Biochemist: One glutamine on a helix of the toxin HigB-2 has several nanobody side chains gathered around it.

The target sequence is: MLFIETHIFTEDVKELLNDDEYREFQQFMADNPDWGDVIQNTGGLRKIRWAARGKGKRGGVRVIYYHKVTESQIRLLLIYKKGVQDDLSEGDKRQLRALTEGW

The starting nanobody is: QVQLVESGGGLVQAGGSLRLSCAASGSISDFFSTGWYRQAPGKQRELVAVILRGEGPGYADSVEGRSTISSDNAKNTVYLQLSSLKPEDTAVYYCNARRRNKGGFTPGPEYWGQGTQVTVSS

Computed backbone of the complex, before any changes:
Amino acid sequence: MLFIETHIFTEDVKELLNDDEYREFQQFMADNPDWGDVIQNTGGLRKIRWAARGKGKRGGVRVIYYHKVTESQIRLLLIYKKGVQDDLSEGDKRQLRALTEGW
Amino acid sequence: QVQLVESGGGLVQAGGSLRLSCAASGSISDFFSTGWYRQAPGKQRELVAVILRGEGPGYADSVEGRSTISSDNAKNTVYLQLSSLKPEDTAVYYCNARRRNKGGFTPGPEYWGQGTQVTVSS
């Protein structure tokens, strides 16, 4: 399983997960690439809620990603913690679709 | 808190080109994303182009191959170059931005400019 990160994911994952937690996340994704829920109107992007074992339930993150089945790739787009609003707007989805066209 | 001011619109003949500018009141290095939208009379506002910080741009199908979004951090300005303009490109063009928040991407409020009119005559 190959992991491809956007620049912004690379920056943000360093703020949100330590190296051991990120390794645990990558192993979980390699074993469960389709676990995240499909986001409507984004051309197949998925959202997963995930938390590292042993660090408690409140350490969870949300990851927006794409599973490119034909190439055994997981393309990691965004990572964040839950805020006041957790849902993507229709405008957010249109922007993400445009950015990921041809993935 | 962020102010966006569009400029560069005007009247242009079909087949012509325009470069739209969006000047920001804050540092654009604080932006998570920037985009351009347009609204024709009686139509819903639609996406034209978007850039996510550090990634390549995305375009709506209607303008792909005819537009380029770019930025100049030193001038705090985002550009939309439009070429091969058609009468159906006539609209008010709006700049849009989202600041980068601590803790990564966050769904939330966006900032909008007042718009600049682009009119394409046949």
């Amino acid at each position: 399983m190959l992991f491809i990160e956007t620049h912004i994911f690379t920056e943000d994952v360093k703020e949100l997960l330590n190296d051991d937690e990120y390794r645990e996340f990558q192993q979980f994704m390699a074993d469960n690439p389709d676990w995240g829920d499909v986001i409507q109107n984004t051309g197949g992007l998925r959202k997963i809620r995930w938390a590292a074992r042993g660090k408690g339930k409140r350490g969870g993150v949300r990851v927006i990603y794409y599973h490119k089945v034909t190439e055994s790739q997981i393309r990691l787009l965004l990572i964040y913690k839950k805020g006041v609003q957790d849902d993507l707007s229709e405008g957010d989805k249109r922007q993400l679709r445009a950015l990921t066209e041809g993935w | 808190q962020v102010q966006l001011v569009e400029s560069g619109g005007g009247l242009v003949q079909a087949g012509g080109s325009l470069r739209l500018s969006c000047a920001a009141s804050g540092s654009i290095s604080d932006f998570f994303s920037t985009g351009w939208y347009r609204q024709a009379p009686g139509k819903q506002r639609e996406l034209v182009a978007v850039i996510l910080r550090g990634e390549g741009p995305g375009y709506a199908d209607s303008v792909e191959g005819r537009s380029t979004i770019s930025s100049d951090n030193a001038k705090n300005t985002v550009y939309l170059q439009l070429s091969s303009l058609k009468p159906e490109d006539t609209a008010v063009y709006y700049c849009n931005a989202r600041r980068r928040n601590k803790g990564g991407f966050t769904p939330g409020p966006e900032y909008w400019g007042q718009g600049t009119q682009v009119t394409v005559s046949s």

How do they meet?

Structural biologist: All structures and binding effects here are predictions rather than measurements. Numbering runs sequentially along each chain, without an antibody scheme. That glutamine, Q95, touches binder Y37, L47, V50 and N96. The target also presents hydrophobic I8, L78 and L99, and acidic E11, D12 and D92.

Biochemist: What does I51V do in the binder's CDR2 loop?

Structural biologist: The modelled interface improves, and V51 is kept. Isoleucine only grazes target L99, and valine has no stable contact. Binder P107 gains packing against target L88, but the local contacts don't explain the benefit.

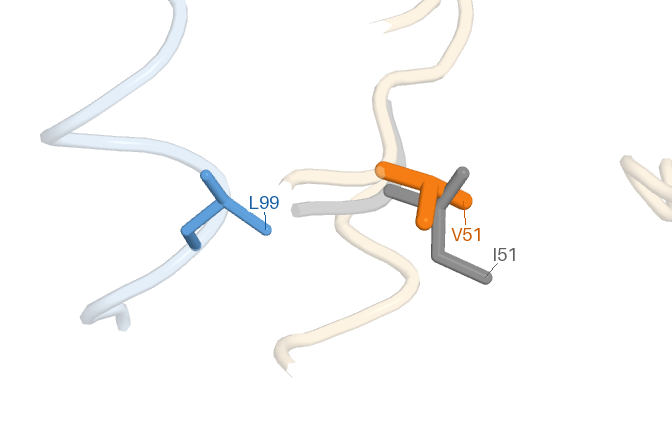
I51V is shown near target L99, with the old side chain gray, the new one orange and target residues blue. These views use one predicted model apiece and draw its polar contacts as dashes; only those that persist from model to model count as bonds in the text.

Biochemist: And T106Y, in CDR3?

Structural biologist: Predicted affinity is about unchanged, so threonine stays. Unlike threonine, tyrosine rests on target Y80 and L88, and its backbone hydrogen-bonds to K81 and G83. However, binder F105 leaves target L78, Y80 and L88, so gains and losses may cancel.

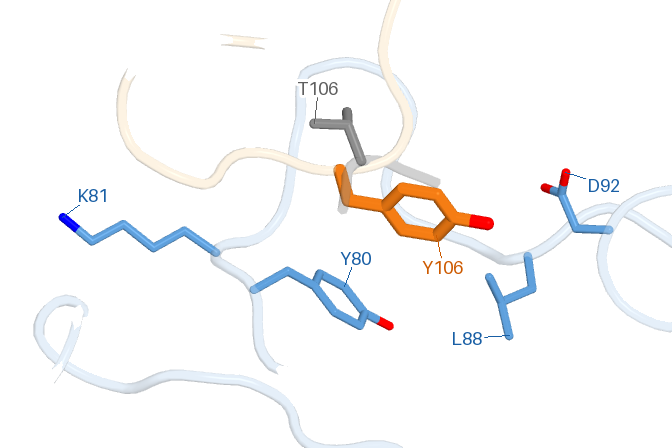
T106Y is shown with target Y80, K81, L88 and D92.

Biochemist: How does G54D in CDR2 fare?

Structural biologist: It ranks worse than the best design so far. Glycine lightly touches target H7, whereas aspartate sits near target E11, where repulsion may contribute. Binder F32 also loses target I8.

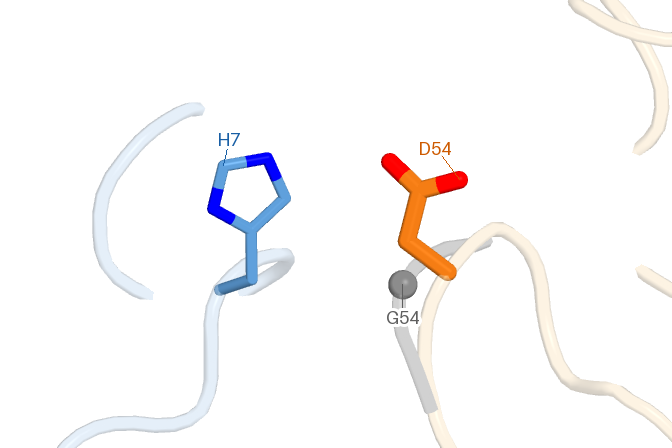
G54D appears beside target H7.

Biochemist: What about G108S in CDR3?

Structural biologist: The modelled interface deteriorates. Glycine brushes target Q85 and D92, while serine finds no lasting partner. Neighbouring binder P107 comes off target Y80 and L88, suggesting that glycine permits a useful loop shape.

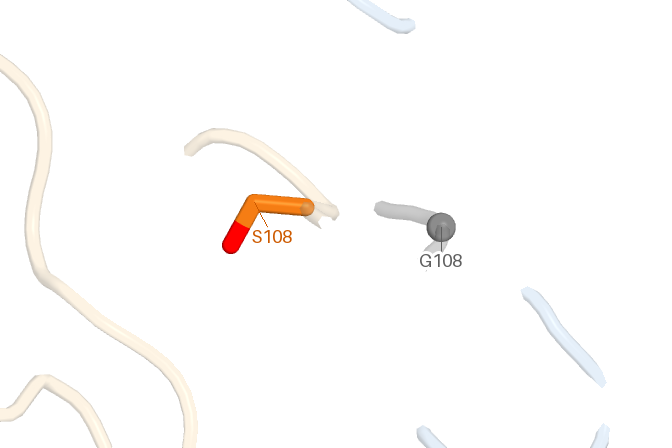
G108S is shown with the old binder laid onto the new pose.

Biochemist: And F105Q in the same loop?

Structural biologist: Predicted affinity is lower. Phenylalanine lies against target L78, Y80 and L88, but glutamine only skims Y80 and K81. A polar amide probably covers this hydrophobic patch poorly.

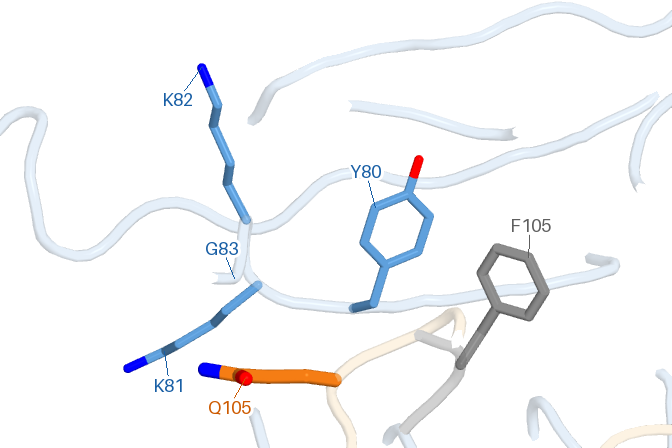
F105Q is shown near target Y80, K81, K82 and G83, with the old binder laid onto the new pose.

Biochemist: Suppose S33F in CDR1 comes together with T106Y?

Structural biologist: This mutant ranks better, and both substitutions carry forward. Serine hardly reaches target Q95, whereas phenylalanine presses against Q95, L96 and L99. The pose shifts, and binder Y106 repeats its earlier contacts while adding others, including hydrogen bonds to target D92 and the S89 backbone. Since T106Y alone changes little, F33 seems to make the difference, by itself or in cooperation with the tyrosine.

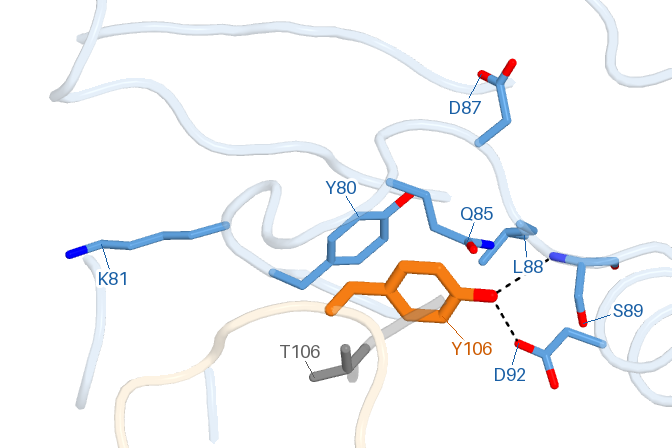
T106Y is shown among target residues including Y80, K81, L88, S89 and D92.

Biochemist: What comes of G103W in CDR3?

Structural biologist: It ranks about the same and is not kept. Glycine grazes target L16 and K81, and tryptophan merely grazes L16, so the large ring apparently finds little to cover.

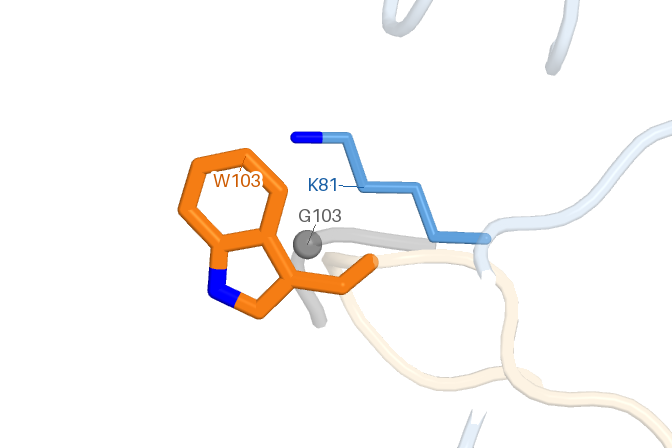
G103W appears with target K81.

Biochemist: How about R53Y in CDR2 with G104I in CDR3?

Structural biologist: Predicted affinity is far lower. Tyrosine retains arginine's packing against target I8 but loses the salt bridge to E11. Isoleucine preserves the backbone bond to target K81, yet binder Y106 loses its own to K81 and G83. Either the missing charge or a disturbed loop could be responsible.

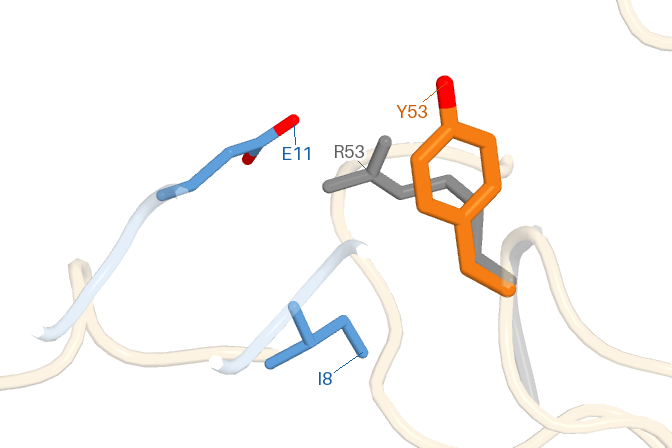
R53Y is shown with target I8 and E11.

Biochemist: And F32V in CDR1?

Structural biologist: That is computed to be favorable, giving a new best design so far. Phenylalanine touches target I8 and L78. Valine keeps only I8, and binder F33 takes over L78 while leaving Q95. The smaller residue may give its neighbour room to settle.

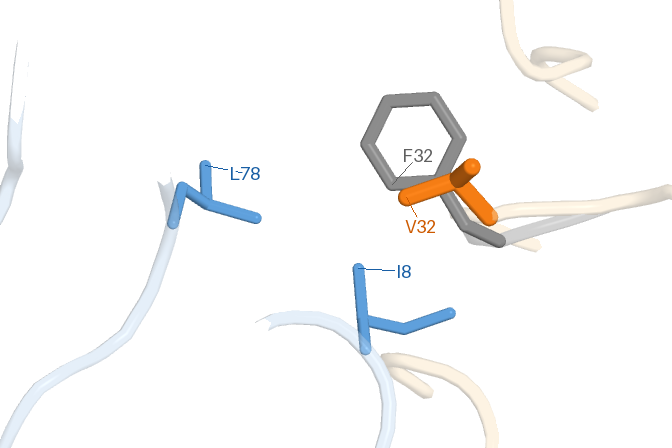
F32V is shown with target I8 and L78.

Biochemist: What do V50L and Y59R do together in CDR2?

Structural biologist: The pair ranks worse. Leucine adds target A98 to valine's contacts with Q95 and L99. Arginine makes a backbone bond to target A98, which tyrosine only brushes, and touches E101. But binder F33 loses target L78 and L96, so gains at the edge may cost more valuable central packing.

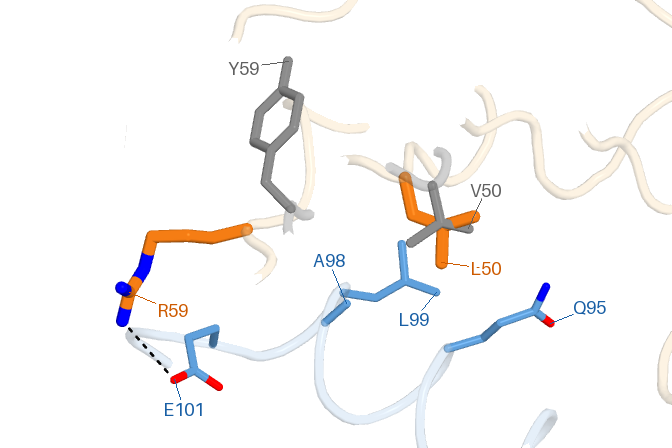
V50L and Y59R appear with target Q95, A98, L99 and E101.

Biochemist: How does G54D behave in the present background?

Structural biologist: It is again computed to be unfavorable. Glycine now hydrogen-bonds through its backbone to target H7, and aspartate replaces that bond with packing. Binder E55 also loses a hydrogen bond to H7. Both results suggest that this spot accommodates glycine more easily than an acidic side chain.

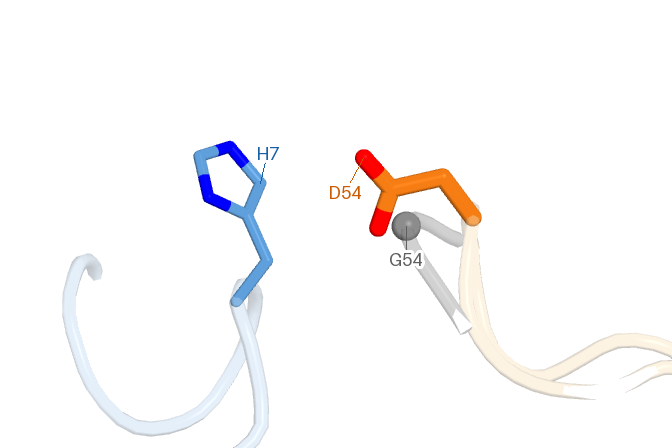
G54D is shown next to target H7.

Biochemist: And P57G with G58M, further along CDR2?

Structural biologist: The modelled interface deteriorates. Position 57 loses its faint contact with target L99, while methionine spreads over A98, L99, E101 and G102, where glycine makes little contact. Binder framework residues Y37 and L47 both let go of target Q95, which may outweigh the added surface.

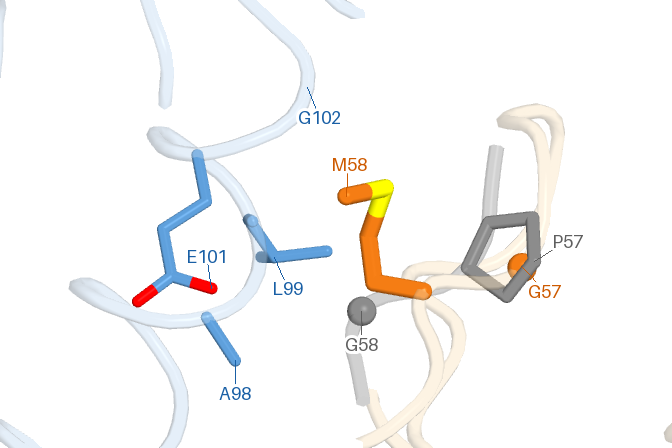
P57G and G58M appear with target A98, L99, E101 and G102.

Biochemist: What if Y59R is paired with R100E in CDR3?

Structural biologist: Predicted affinity is lower. Position 59 only skims target A98 with either residue. Binder R100 forms salt bridges with target E11 and D12, and glutamate puts a negative charge beside both. Repulsion is the likely cause, though neither substitution is isolated.

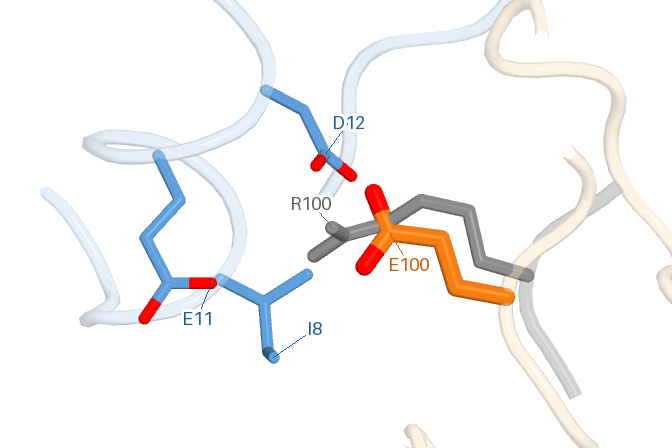
R100E is shown with target I8, E11 and D12.

Biochemist: What about L52V in CDR2?

Structural biologist: This mutant ranks far worse. Leucine spans target T6, I8 and L99, while valine reaches only L99. The bond from binder G54 to target H7 also goes, as does the bridge from binder R100 to target E11. Leucine's length seems necessary to engage both helices.

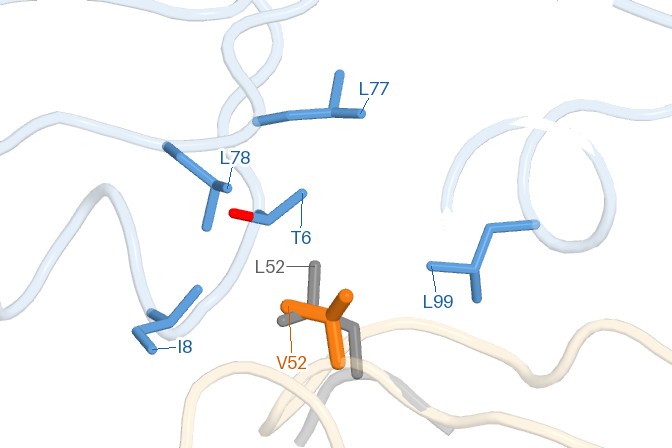
L52V appears among target T6, I8, L77, L78 and L99.

Biochemist: And E55G nearby?

Structural biologist: It is computed to be unfavorable. Glutamate lies against target T6 and hydrogen-bonds to both the backbone and side chain of H7. Glycine keeps none of this, which plausibly explains the decline.

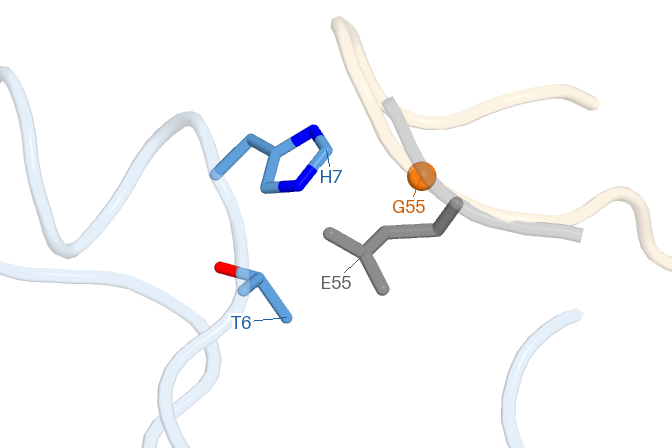
E55G is shown with target T6 and H7.

Biochemist: How do N101S and G104R fare in CDR3?

Structural biologist: The modelled interface improves, and both are kept. Position 101 has no stable target contact before or after. Arginine retains glycine's backbone bond to target K81, adds packing against D12, E15 and L16, and forms a salt bridge with D12. Matching that acidic helix probably helps, although a contribution from S101 cannot be excluded.

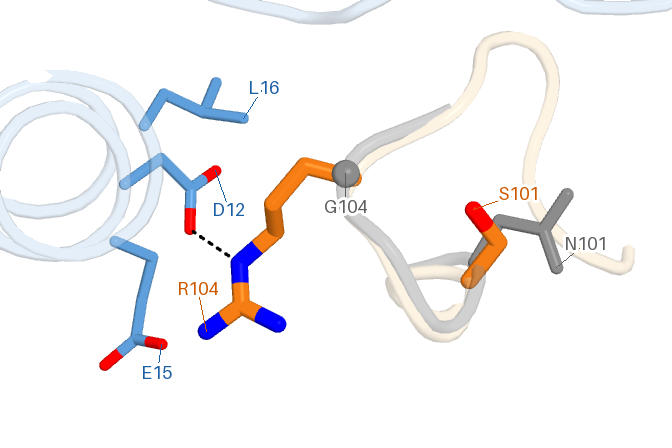
G104R and N101S appear with target D12, E15 and L16.

Biochemist: Which design is best overall?

Structural biologist: That one, carrying F32V, S33F, I51V, N101S, G104R and T106Y. It ranks far better than the start, and its interface is predicted with confidence.

Its sequence is: QVQLVESGGGLVQAGGSLRLSCAASGSISDFVFTGWYRQAPGKQRELVAVVLRGEGPGYADSVEGRSTISSDNAKNTVYLQLSSLKPEDTAVYYCNARRRSKGRFYPGPEYWGQGTQVTVSS

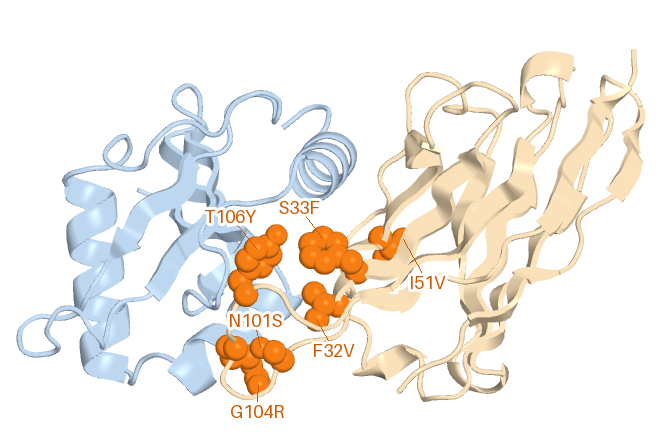
The whole final complex shows the target pale blue, the binder pale orange and side chains that differ from the start as orange spheres.

Biochemist: So what does this target want from a binder?

Structural biologist: The predictions favor well-fitted hydrophobic side chains over target I8, L78, L96 and L99: a small V32 beside an aromatic F33, and leucine at 52. Binder Y37, L47 and V50 hold target Q95. Arginines at binder positions 53, 100 and 104 suit the acidic helix around target E11 and D12, while binder R98 pairs with target D92. Binder G54 and E55 hydrogen-bond to target H7, and binder Y106 covers target Y80 and L88 while its backbone pairs with K81 and G83.

They disfavor shortening binder L52, stripping the side chain from E55, placing acids near target E11 and D12, and putting serine at binder position 108. Bulkier residues near target A98 look unhelpful when they come at the expense of established contacts.